# Shaping a minibinder against an HTH-like domain

A phenylalanine sits in a loop near the end of the target, an HTH-like domain-containing protein from Alphaproteobacteria, offering a binder both an aromatic ring and backbone groups for hydrogen bonding. All structures and outcomes here came from computational prediction, and real binding may differ.

Target sequence: MTTDQLAQILKGRYANAGRGLTVTSVHLFGIEFAEALKGHPLKEICAHANVPVSYHTEIHKGMKLSPFVTLKP

Starting binder, 77 residues: SAAEAVDRLEEAARLAGELLGGVSPEVTERIRRMKRAVEDGEEDELDEAEVRDLMEIMGDLYDVAKKAKKEADAASS

This is the structural model for those sequences.
């Protein structure tokens, strides 16, 4: 997947998150797309997604958790 | 203590099962191995760095699951 494709997914997930759930949406994005995100610039993904750039750490947290978690369908 | 660490890990795993899809079989096995070592009095055989790493991972998981639980509770009220 391209950096832009990943950013568009994050943008939609973040924008559709309920109030107070925006960080949760970023964590779940990192968990779900961990393999695809490897090697991509996370700060740039945040910028293109209109997500605060500091949230790149929250994406990374989700990526670290991905091998250890199963998401509900 | 290792026994307390096992209790915290099991609590985080339970919460992950309730609020996400659970922890992977790999994490389950790592917790089981650690628990077995504690039960058998073999805590000294545990790799302290691996235990610390697991605790850090599960601490982050607990925080994620706790935020998801806050969402579920708000939707129910």
């Amino acid at each position: 997947m391209t950096t832009d494709q990943l950013a568009q997914i994050l943008k939609g997930r973040y924008a559709n998150a309920g109030r107070g759930l925006t960080v949760t949406s970023v964590h779940l994005f990192g968990i779900e797309f961990a393999e695809a995100l490897k090697g991509h610039p996370l700060k740039e993904i945040c910028a293109h997604a209109n997500v605060p750039v500091s949230y790149h750490t929250e994406i990374h947290k989700g990526m670290k958790l991905s091998p250890f978690v199963t998401l509900k369908p | 203590s290792a026994a307390e660490a096992v209790d915290r890990l099991e609590e985080a795993a339970r919460l992950a099962g309730e609020l996400l899809g659970g922890v992977s079989p790999e994490v389950t096995e790592r917790i089981r191995r650690m628990k077995r070592a504690v039960e058998d009095g073999e805590e000294d055989e545990l790799d302290e760095a691996e235990v610390r790493d697991l605790m850090e991972i599960m601490g982050d998981l607990y925080d994620v699951a706790k935020k998801a639980k806050k969402e579920a509770d708000a939707a129910s009220s």

At the start, the binder's loop after helix 1 paired backbone to backbone with target Phe68 and Thr70. Helix 2 also met Phe68, while helix 3 ran from that ring past target Leu65 and His27 to Leu21. Each round mutated the best binder so far, called the reference, and was compared with it.

## Round 1: position 24

The first mutation was serine 24 to phenylalanine. In the binder's loop, Ser24 had rested against target Phe68 and shared a backbone hydrogen bond with it.

The mutation was predicted to render the binder neither more nor less potent, and was set aside. Phe24 kept the bond and spread across target Pro67 through Thr70, so broader contact alone was apparently insufficient.

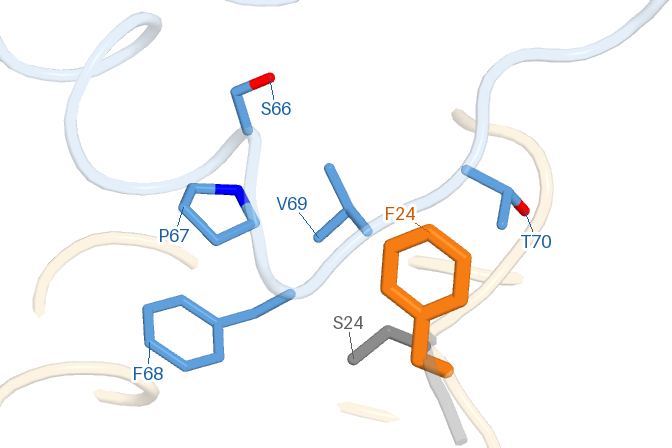
Serine 24 to phenylalanine beside target Ser66 through Thr70, with the old side chain gray, the new one orange and target residues blue. These views use one predicted model apiece and draw its polar contacts as dashes; a bond that most other predictions lack is treated as absent in the text.

## Round 2: position 24

Next came serine 24 to lysine, replacing the same small neighbor of target Phe68.

When lysine was introduced, the modelled complex was tighter, and it became the reference. Lys24 kept the backbone bond and lay along target Pro67 through Thr70, while binder Glu71 gained a hydrogen bond to the target's Thr24 backbone. Phenylalanine had covered the same residues, so lysine's flexibility or charge may have made the difference.

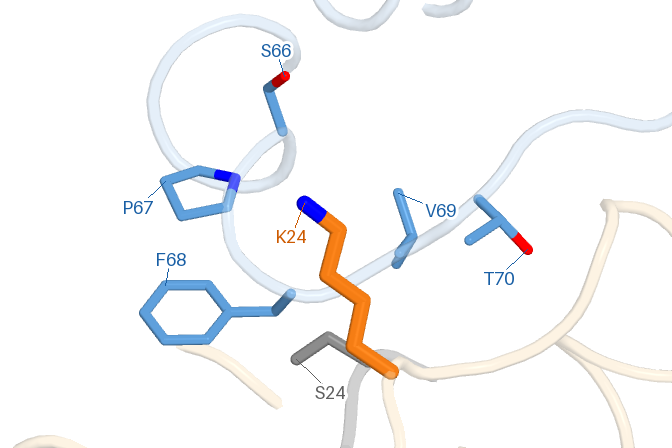
Serine 24 to lysine beside target Ser66 through Thr70.

## Round 3: position 60

In helix 3, the mutation was aspartate 60 to glutamate. Asp60 had formed a salt bridge with target Lys64.

This variant was predicted to leave the binder better able to bind, and was carried forward. Glu60 kept the bridge and leaned against target Lys61 and Leu65, although binder Val64 lost touch with Lys61. The extra methylene probably let one side chain combine charge pairing with nonpolar contact.

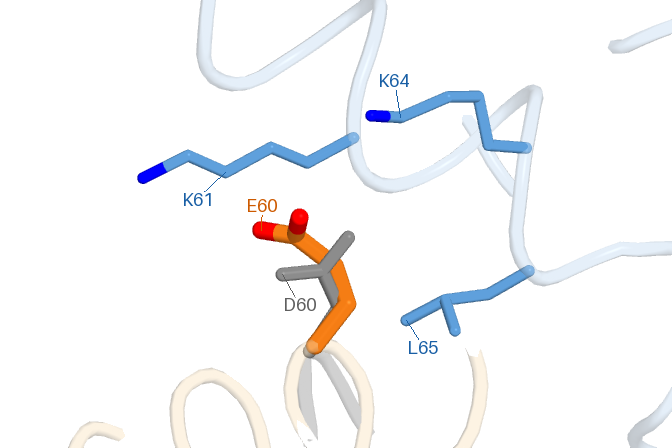
Aspartate 60 to glutamate near target Lys61, Lys64 and Leu65.

## Round 4: positions 40, 67 and 76

This round combined aspartate 40 to alanine, lysine 67 to valine and serine 76 to asparagine. Only Lys67, in helix 3, had steadily touched the target, at Val23.

Together they rendered the binder more potent in the prediction, and all were kept. Val67 met target Val23 and His27, and binder Glu71 gained a bond to the target's Thr22 backbone. Ala40 and Asn76 made no lasting contact. Valine plausibly suited its nonpolar neighbor, but no single mutation could be credited.

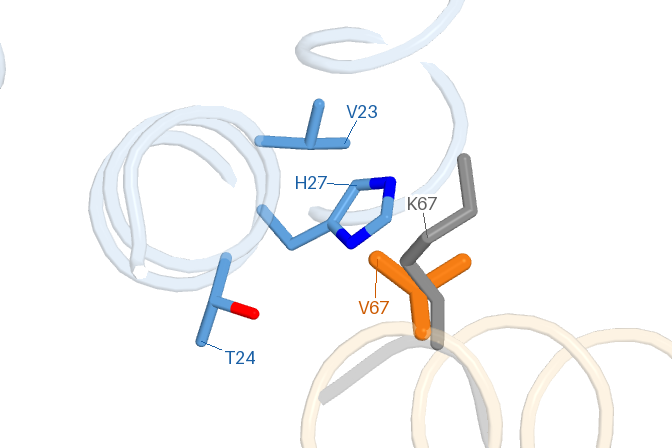
Lysine 67 to valine near target Val23, Thr24 and His27.

## Round 5: position 72

Late in helix 3 came alanine 72 to leucine. Ala72 had only grazed target Leu21.

With leucine introduced, the computed complex was tighter, making this the new reference. Leu72 settled against Leu21, probably burying hydrophobic surface that alanine was too short to cover.

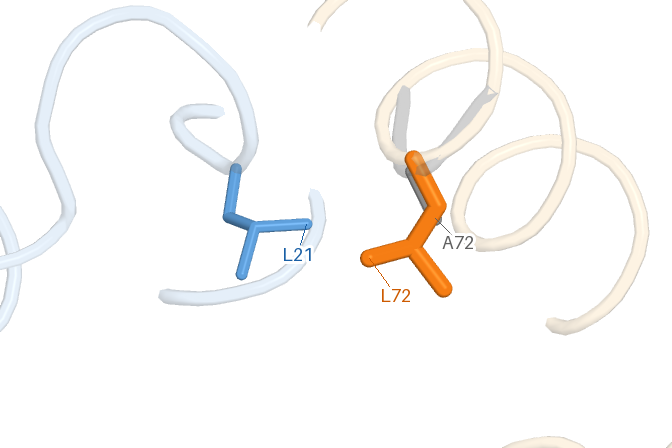
Alanine 72 to leucine beside target Leu21.

## Round 6: position 57

The mutation isoleucine 57 to alanine shortened a helix 3 side chain that had pressed against target Phe68.

The variant was expected to bind less well and was dropped. Ala57 still reached the ring, but binder Glu60 lost target Leu65 and binder Leu61 lost target Val69. Despite added contacts from the binder's loop, isoleucine's bulk seemed necessary to seat helix 3.

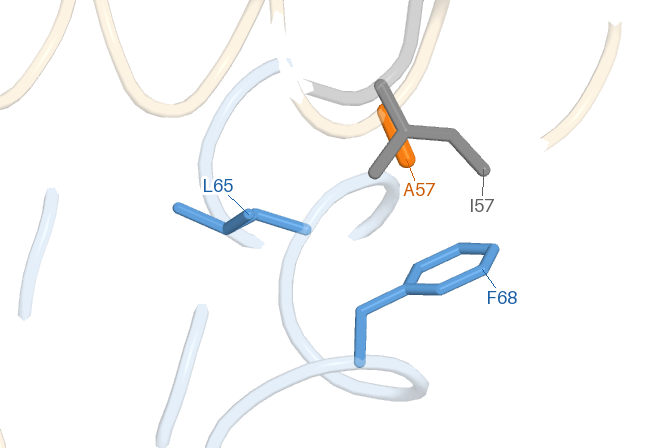
Isoleucine 57 to alanine near target Leu65 and Phe68.

## Round 7: position 30

In helix 2, the mutation was arginine 30 to glutamine. Arg30 had brushed target Phe68.

Glutamine left the binder's predicted potency about the same and was not adopted. Gln30 had no regular contact with the target, suggesting that arginine's glancing touch had contributed little.

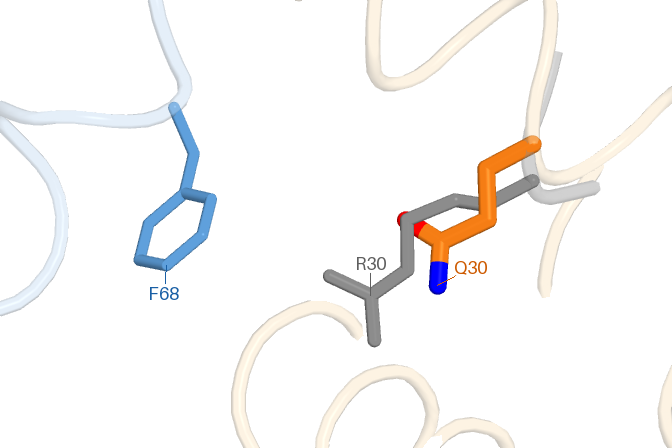
Arginine 30 to glutamine near target Phe68.

## Round 8: position 28

Also in helix 2 came threonine 28 to alanine. Thr28 had made no consistent contact with the target.

When alanine was introduced, the modelled complex was weaker, so threonine stayed. Ala28 was likewise out of contact. Binder Glu60 lost target Lys61, while the binder's loop added contacts with target Val69 and Thr70. These shifts did not clearly explain the result.

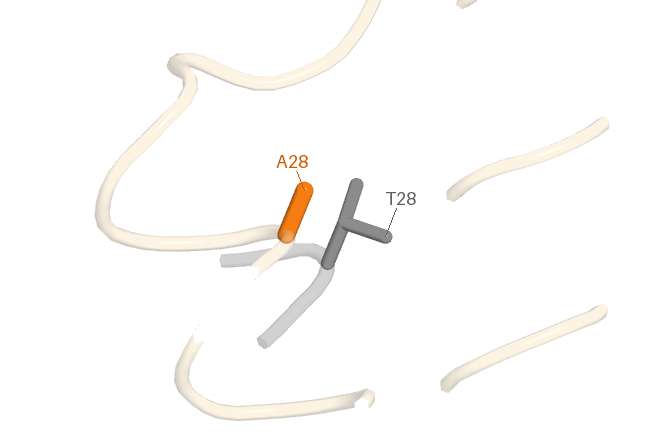
Threonine 28 to alanine, with no target residue close enough to draw.

## Round 9: positions 20, 27 and 61

This round joined leucine 20 to proline, valine 27 to alanine and leucine 61 to alanine. Leu20, in the loop, had skimmed target Leu28, Thr70 and Lys72. Val27 had contacted target Phe68, and Leu61 target Leu65 and Val69.

The variant was predicted to be far less able to bind and was discarded. No reliable arrangement of the complex emerged. Lost hydrophobic bulk or a loop constrained by proline could have been responsible, but the effects were inseparable.

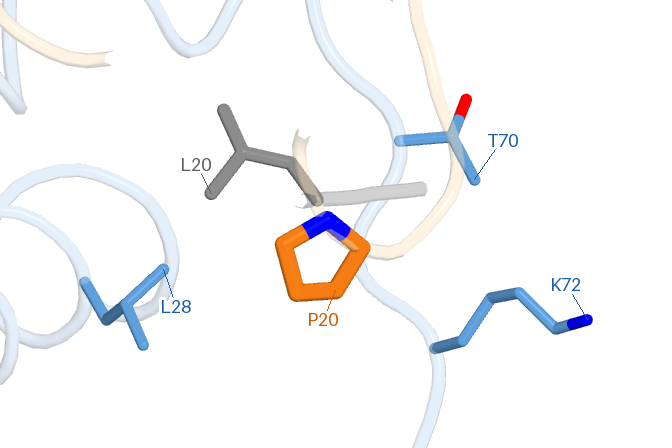
Leucine 20 to proline near target Leu28, Thr70 and Lys72.

## Round 10: positions 27, 42 and 60

The mutations were valine 27 to leucine, glutamate 42 to aspartate and glutamate 60 to aspartate. Val27 had met target Phe68, and Glu42, in a loop, had no steady partner. Glu60 had bridged to target Lys64 and touched Lys61 and Leu65.

The combination rendered the binder far less potent in the model and was rejected. Asp60 kept those partners and Asp42 still had none, but Leu27 only skimmed Phe68, and binder Leu61 lost target Val69. Leucine may have fitted poorly, though its effect was not isolated.

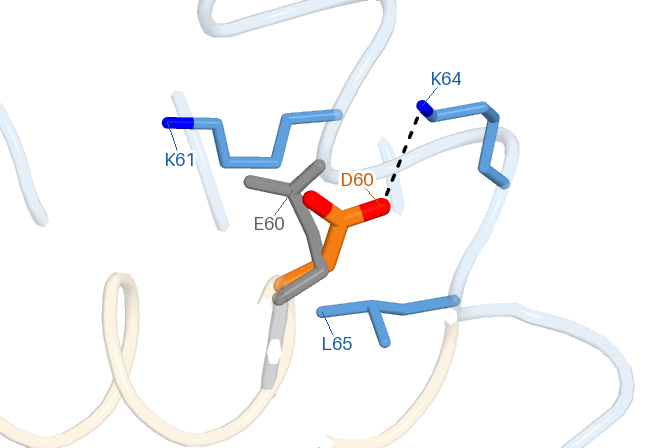
Glutamate 60 to aspartate near target Lys61, Lys64 and Leu65.

## Round 11: position 24

The mutation lysine 24 to aspartate reversed a charge in the loop. Lys24 had lain along target Pro67, Phe68 and Val69, with a backbone bond to Phe68.

With aspartate introduced, the predicted complex was far weaker, and lysine was retained. Asp24 held on to Phe68 alone. Serine had been similarly limited, so beyond lost reach, a carboxylate was probably unwelcome beside this largely nonpolar stretch.

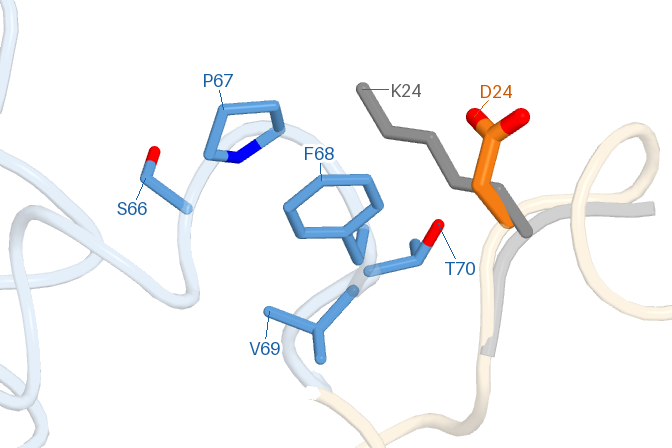
Lysine 24 to aspartate beside target Ser66 through Thr70.

## Round 12: position 60

Here glutamate 60 to aspartate was tried alone. Glu60 had paired with target Lys64 and rested against Lys61 and Leu65.

The variant was expected to bind less well, leaving the reference unchanged. Asp60 kept the salt bridge and Leu65 but lost Lys61. This agreed with round 3 that length probably mattered alongside charge. The drop was smaller than in round 10, implicating that round's other mutations too.

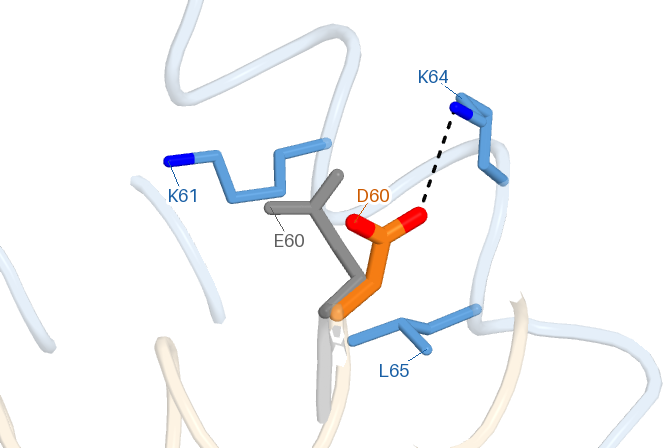
Glutamate 60 to aspartate beside target Lys61, Lys64 and Leu65.

## Round 13: position 64

In helix 3 came valine 64 to isoleucine. Val64 had nestled against target His27 and Leu65.

The mutation lowered the binder's predicted potency and was not kept. Ile64 retained His27 but traded Leu65 for target Lys61. Binder Glu60, Leu61 and Glu71 also lost contacts, suggesting that the extra carbon nudged the helix out of place.

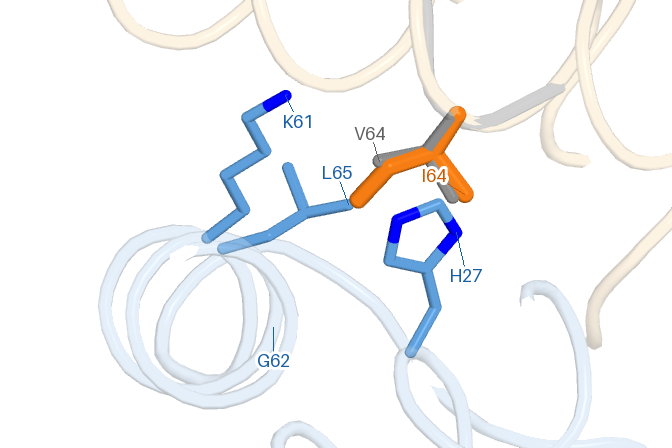
Valine 64 to isoleucine among target His27, Lys61, Gly62 and Leu65.

## Round 14: position 71

The mutation was glutamate 71 to isoleucine, in helix 3. Glu71 had touched target Gly20, Leu21 and Val23, hydrogen bonding to the backbone of Thr22, Val23 and Thr24 and to both threonine side chains.

When isoleucine was introduced, the computed complex was far weaker, so glutamate stayed. Ile71 kept only Gly20 and Leu21, and binder Val67 lost target Val23 and His27. The carboxylate had probably capped the start of the target's helix, where backbone NH groups need acceptors that isoleucine's side chain lacks.

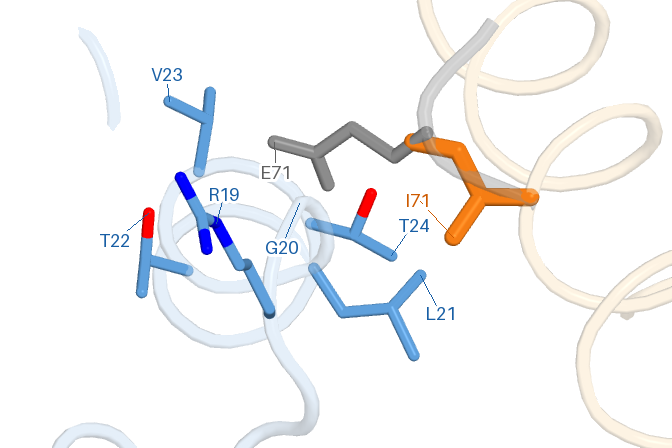
Glutamate 71 to isoleucine beside target Arg19 through Thr24.

## Round 15: position 67

The mutation valine 67 to asparagine placed a polar group where Val67 had contacted target Val23 and His27.

The variant was predicted to be about as able to bind, and the reference stood. Asn67 touched target Val23, Thr24 and His27 only lightly. Close hydrophobic contact thus seemed dispensable here, a reason for caution about crediting valine in round 4.

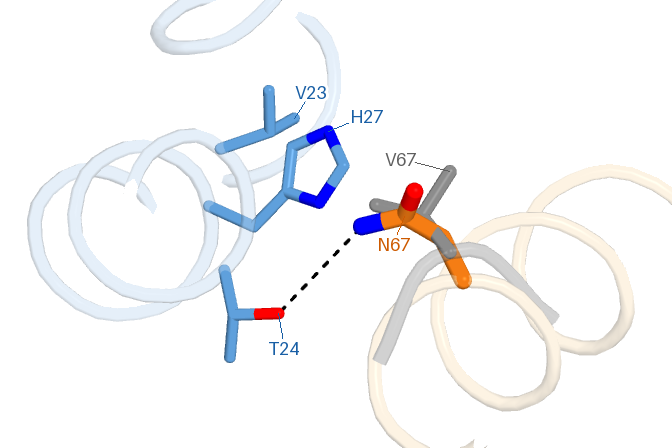
Valine 67 to asparagine near target Val23, Thr24 and His27.

## Round 16: positions 23, 24 and 60

This round combined valine 23 to leucine, lysine 24 to serine and glutamate 60 to aspartate. In the loop, Val23 had grazed target Phe68 and Val69, and Lys24 had covered Pro67 through Val69. Glu60 had engaged target Lys61, Lys64 and Leu65.

The set rendered the binder less potent in the prediction and was dropped. Leu23 remained a glancing contact, Ser24 kept only Phe68, and Asp60 only Lys64. Undoing the gains of rounds 2 and 3 could account for this, leaving leucine's effect unknown.

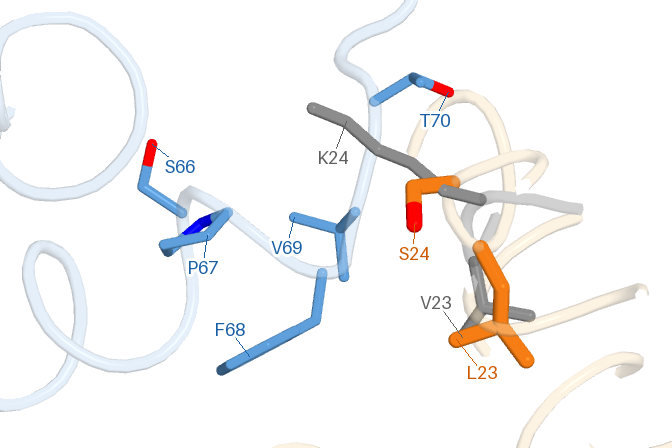
Lysine 24 to serine and valine 23 to leucine beside target Ser66 through Thr70.

## Round 17: position 27

In helix 2, the mutation was valine 27 to serine. Val27 had sat against target Phe68.

With serine introduced, the modelled complex was weaker, and valine was retained. Ser27 hydrogen bonded to the Phe68 backbone, but binder Glu60 lost target Lys61 and binder Leu61 lost target Val69. The new bond apparently could not replace valine's nonpolar fit.

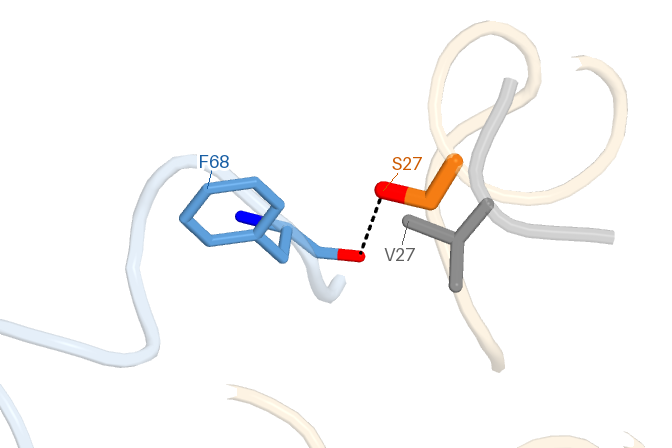
Valine 27 to serine beside target Phe68.

## Round 18: positions 24, 68 and 71

The mutations were lysine 24 to histidine, alanine 68 to histidine and glutamate 71 to aspartate. Lys24 had covered target Pro67 through Val69, Ala68 in helix 3 had brushed target Thr24, and Glu71 had bonded to target Thr22 through Thr24.

The variant was predicted to be far less able to bind and was discarded. His24 kept only target Phe68, while His68 met target Thr24. Asp71 touched target Gly20 and Leu21 and bonded to Thr24, but lost the backbone bonds. Aspartate was plausibly too short to cap the helix, though the histidines may have shared the blame.

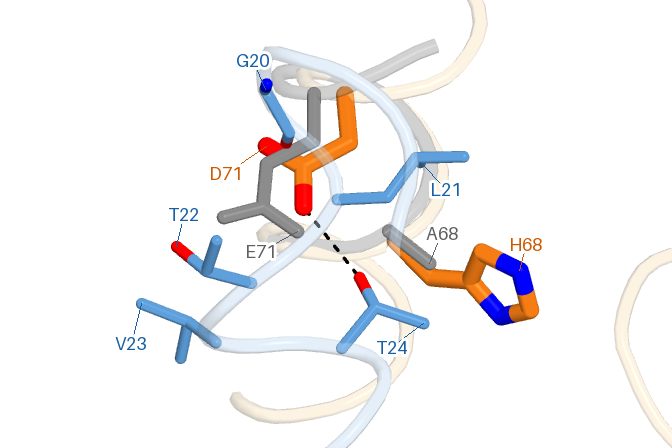
Glutamate 71 to aspartate and alanine 68 to histidine beside target Gly20 through Thr24.

## What the target wants

The best design was the reference from round 5, carrying Lys24, Ala40, Glu60, Val67, Leu72 and Asn76. Its predicted binding was far better than the starting binder's, and its interface was modelled with confidence.

Final sequence: SAAEAVDRLEEAARLAGELLGGVKPEVTERIRRMKRAVEAGEEDELDEAEVRDLMEIMGELYDVAKVAKKELDAANS

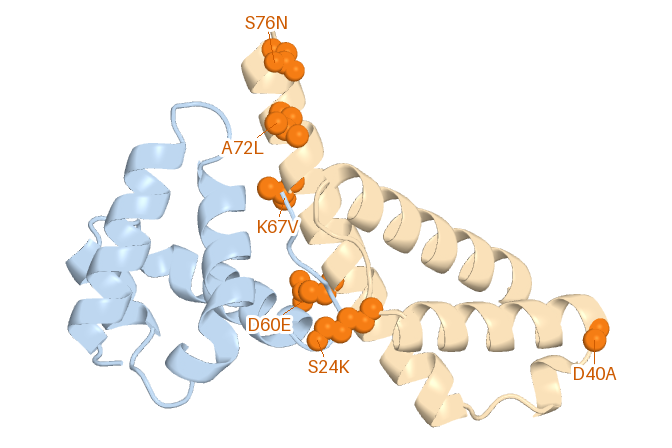
The final complex, with the target pale blue, the binder pale orange and side chains that differ from the start as orange spheres.

The predictions favored a binder loop that paired with the target's backbone, through Gly21 and Gly22 to target Thr70 and through position 24 to target Phe68. Lysine did best of the residues tried at 24. Along helix 3, they favored glutamate at 60 to reach target Lys61, Lys64 and Leu65, and glutamate at 71 to cap the target helix beginning at Thr22.

Between and around these polar anchors, the predictions favored well-sized hydrophobic side chains: binder Val27 and Ile57 against target Phe68, Val64 against target His27 and Leu65, and Leu72 against target Leu21. Binder Leu61 met target Leu65 and Val69 but was never mutated alone. Positions 30 and 67 tolerated the polar replacements tried.

The predictions argued against aspartate at 24, a shorter acid at 60, loss of the carboxylate at 71, serine at 27, less bulk at 57 and more at 64. They also favored keeping binder Thr28, although it made no steady contact with the target.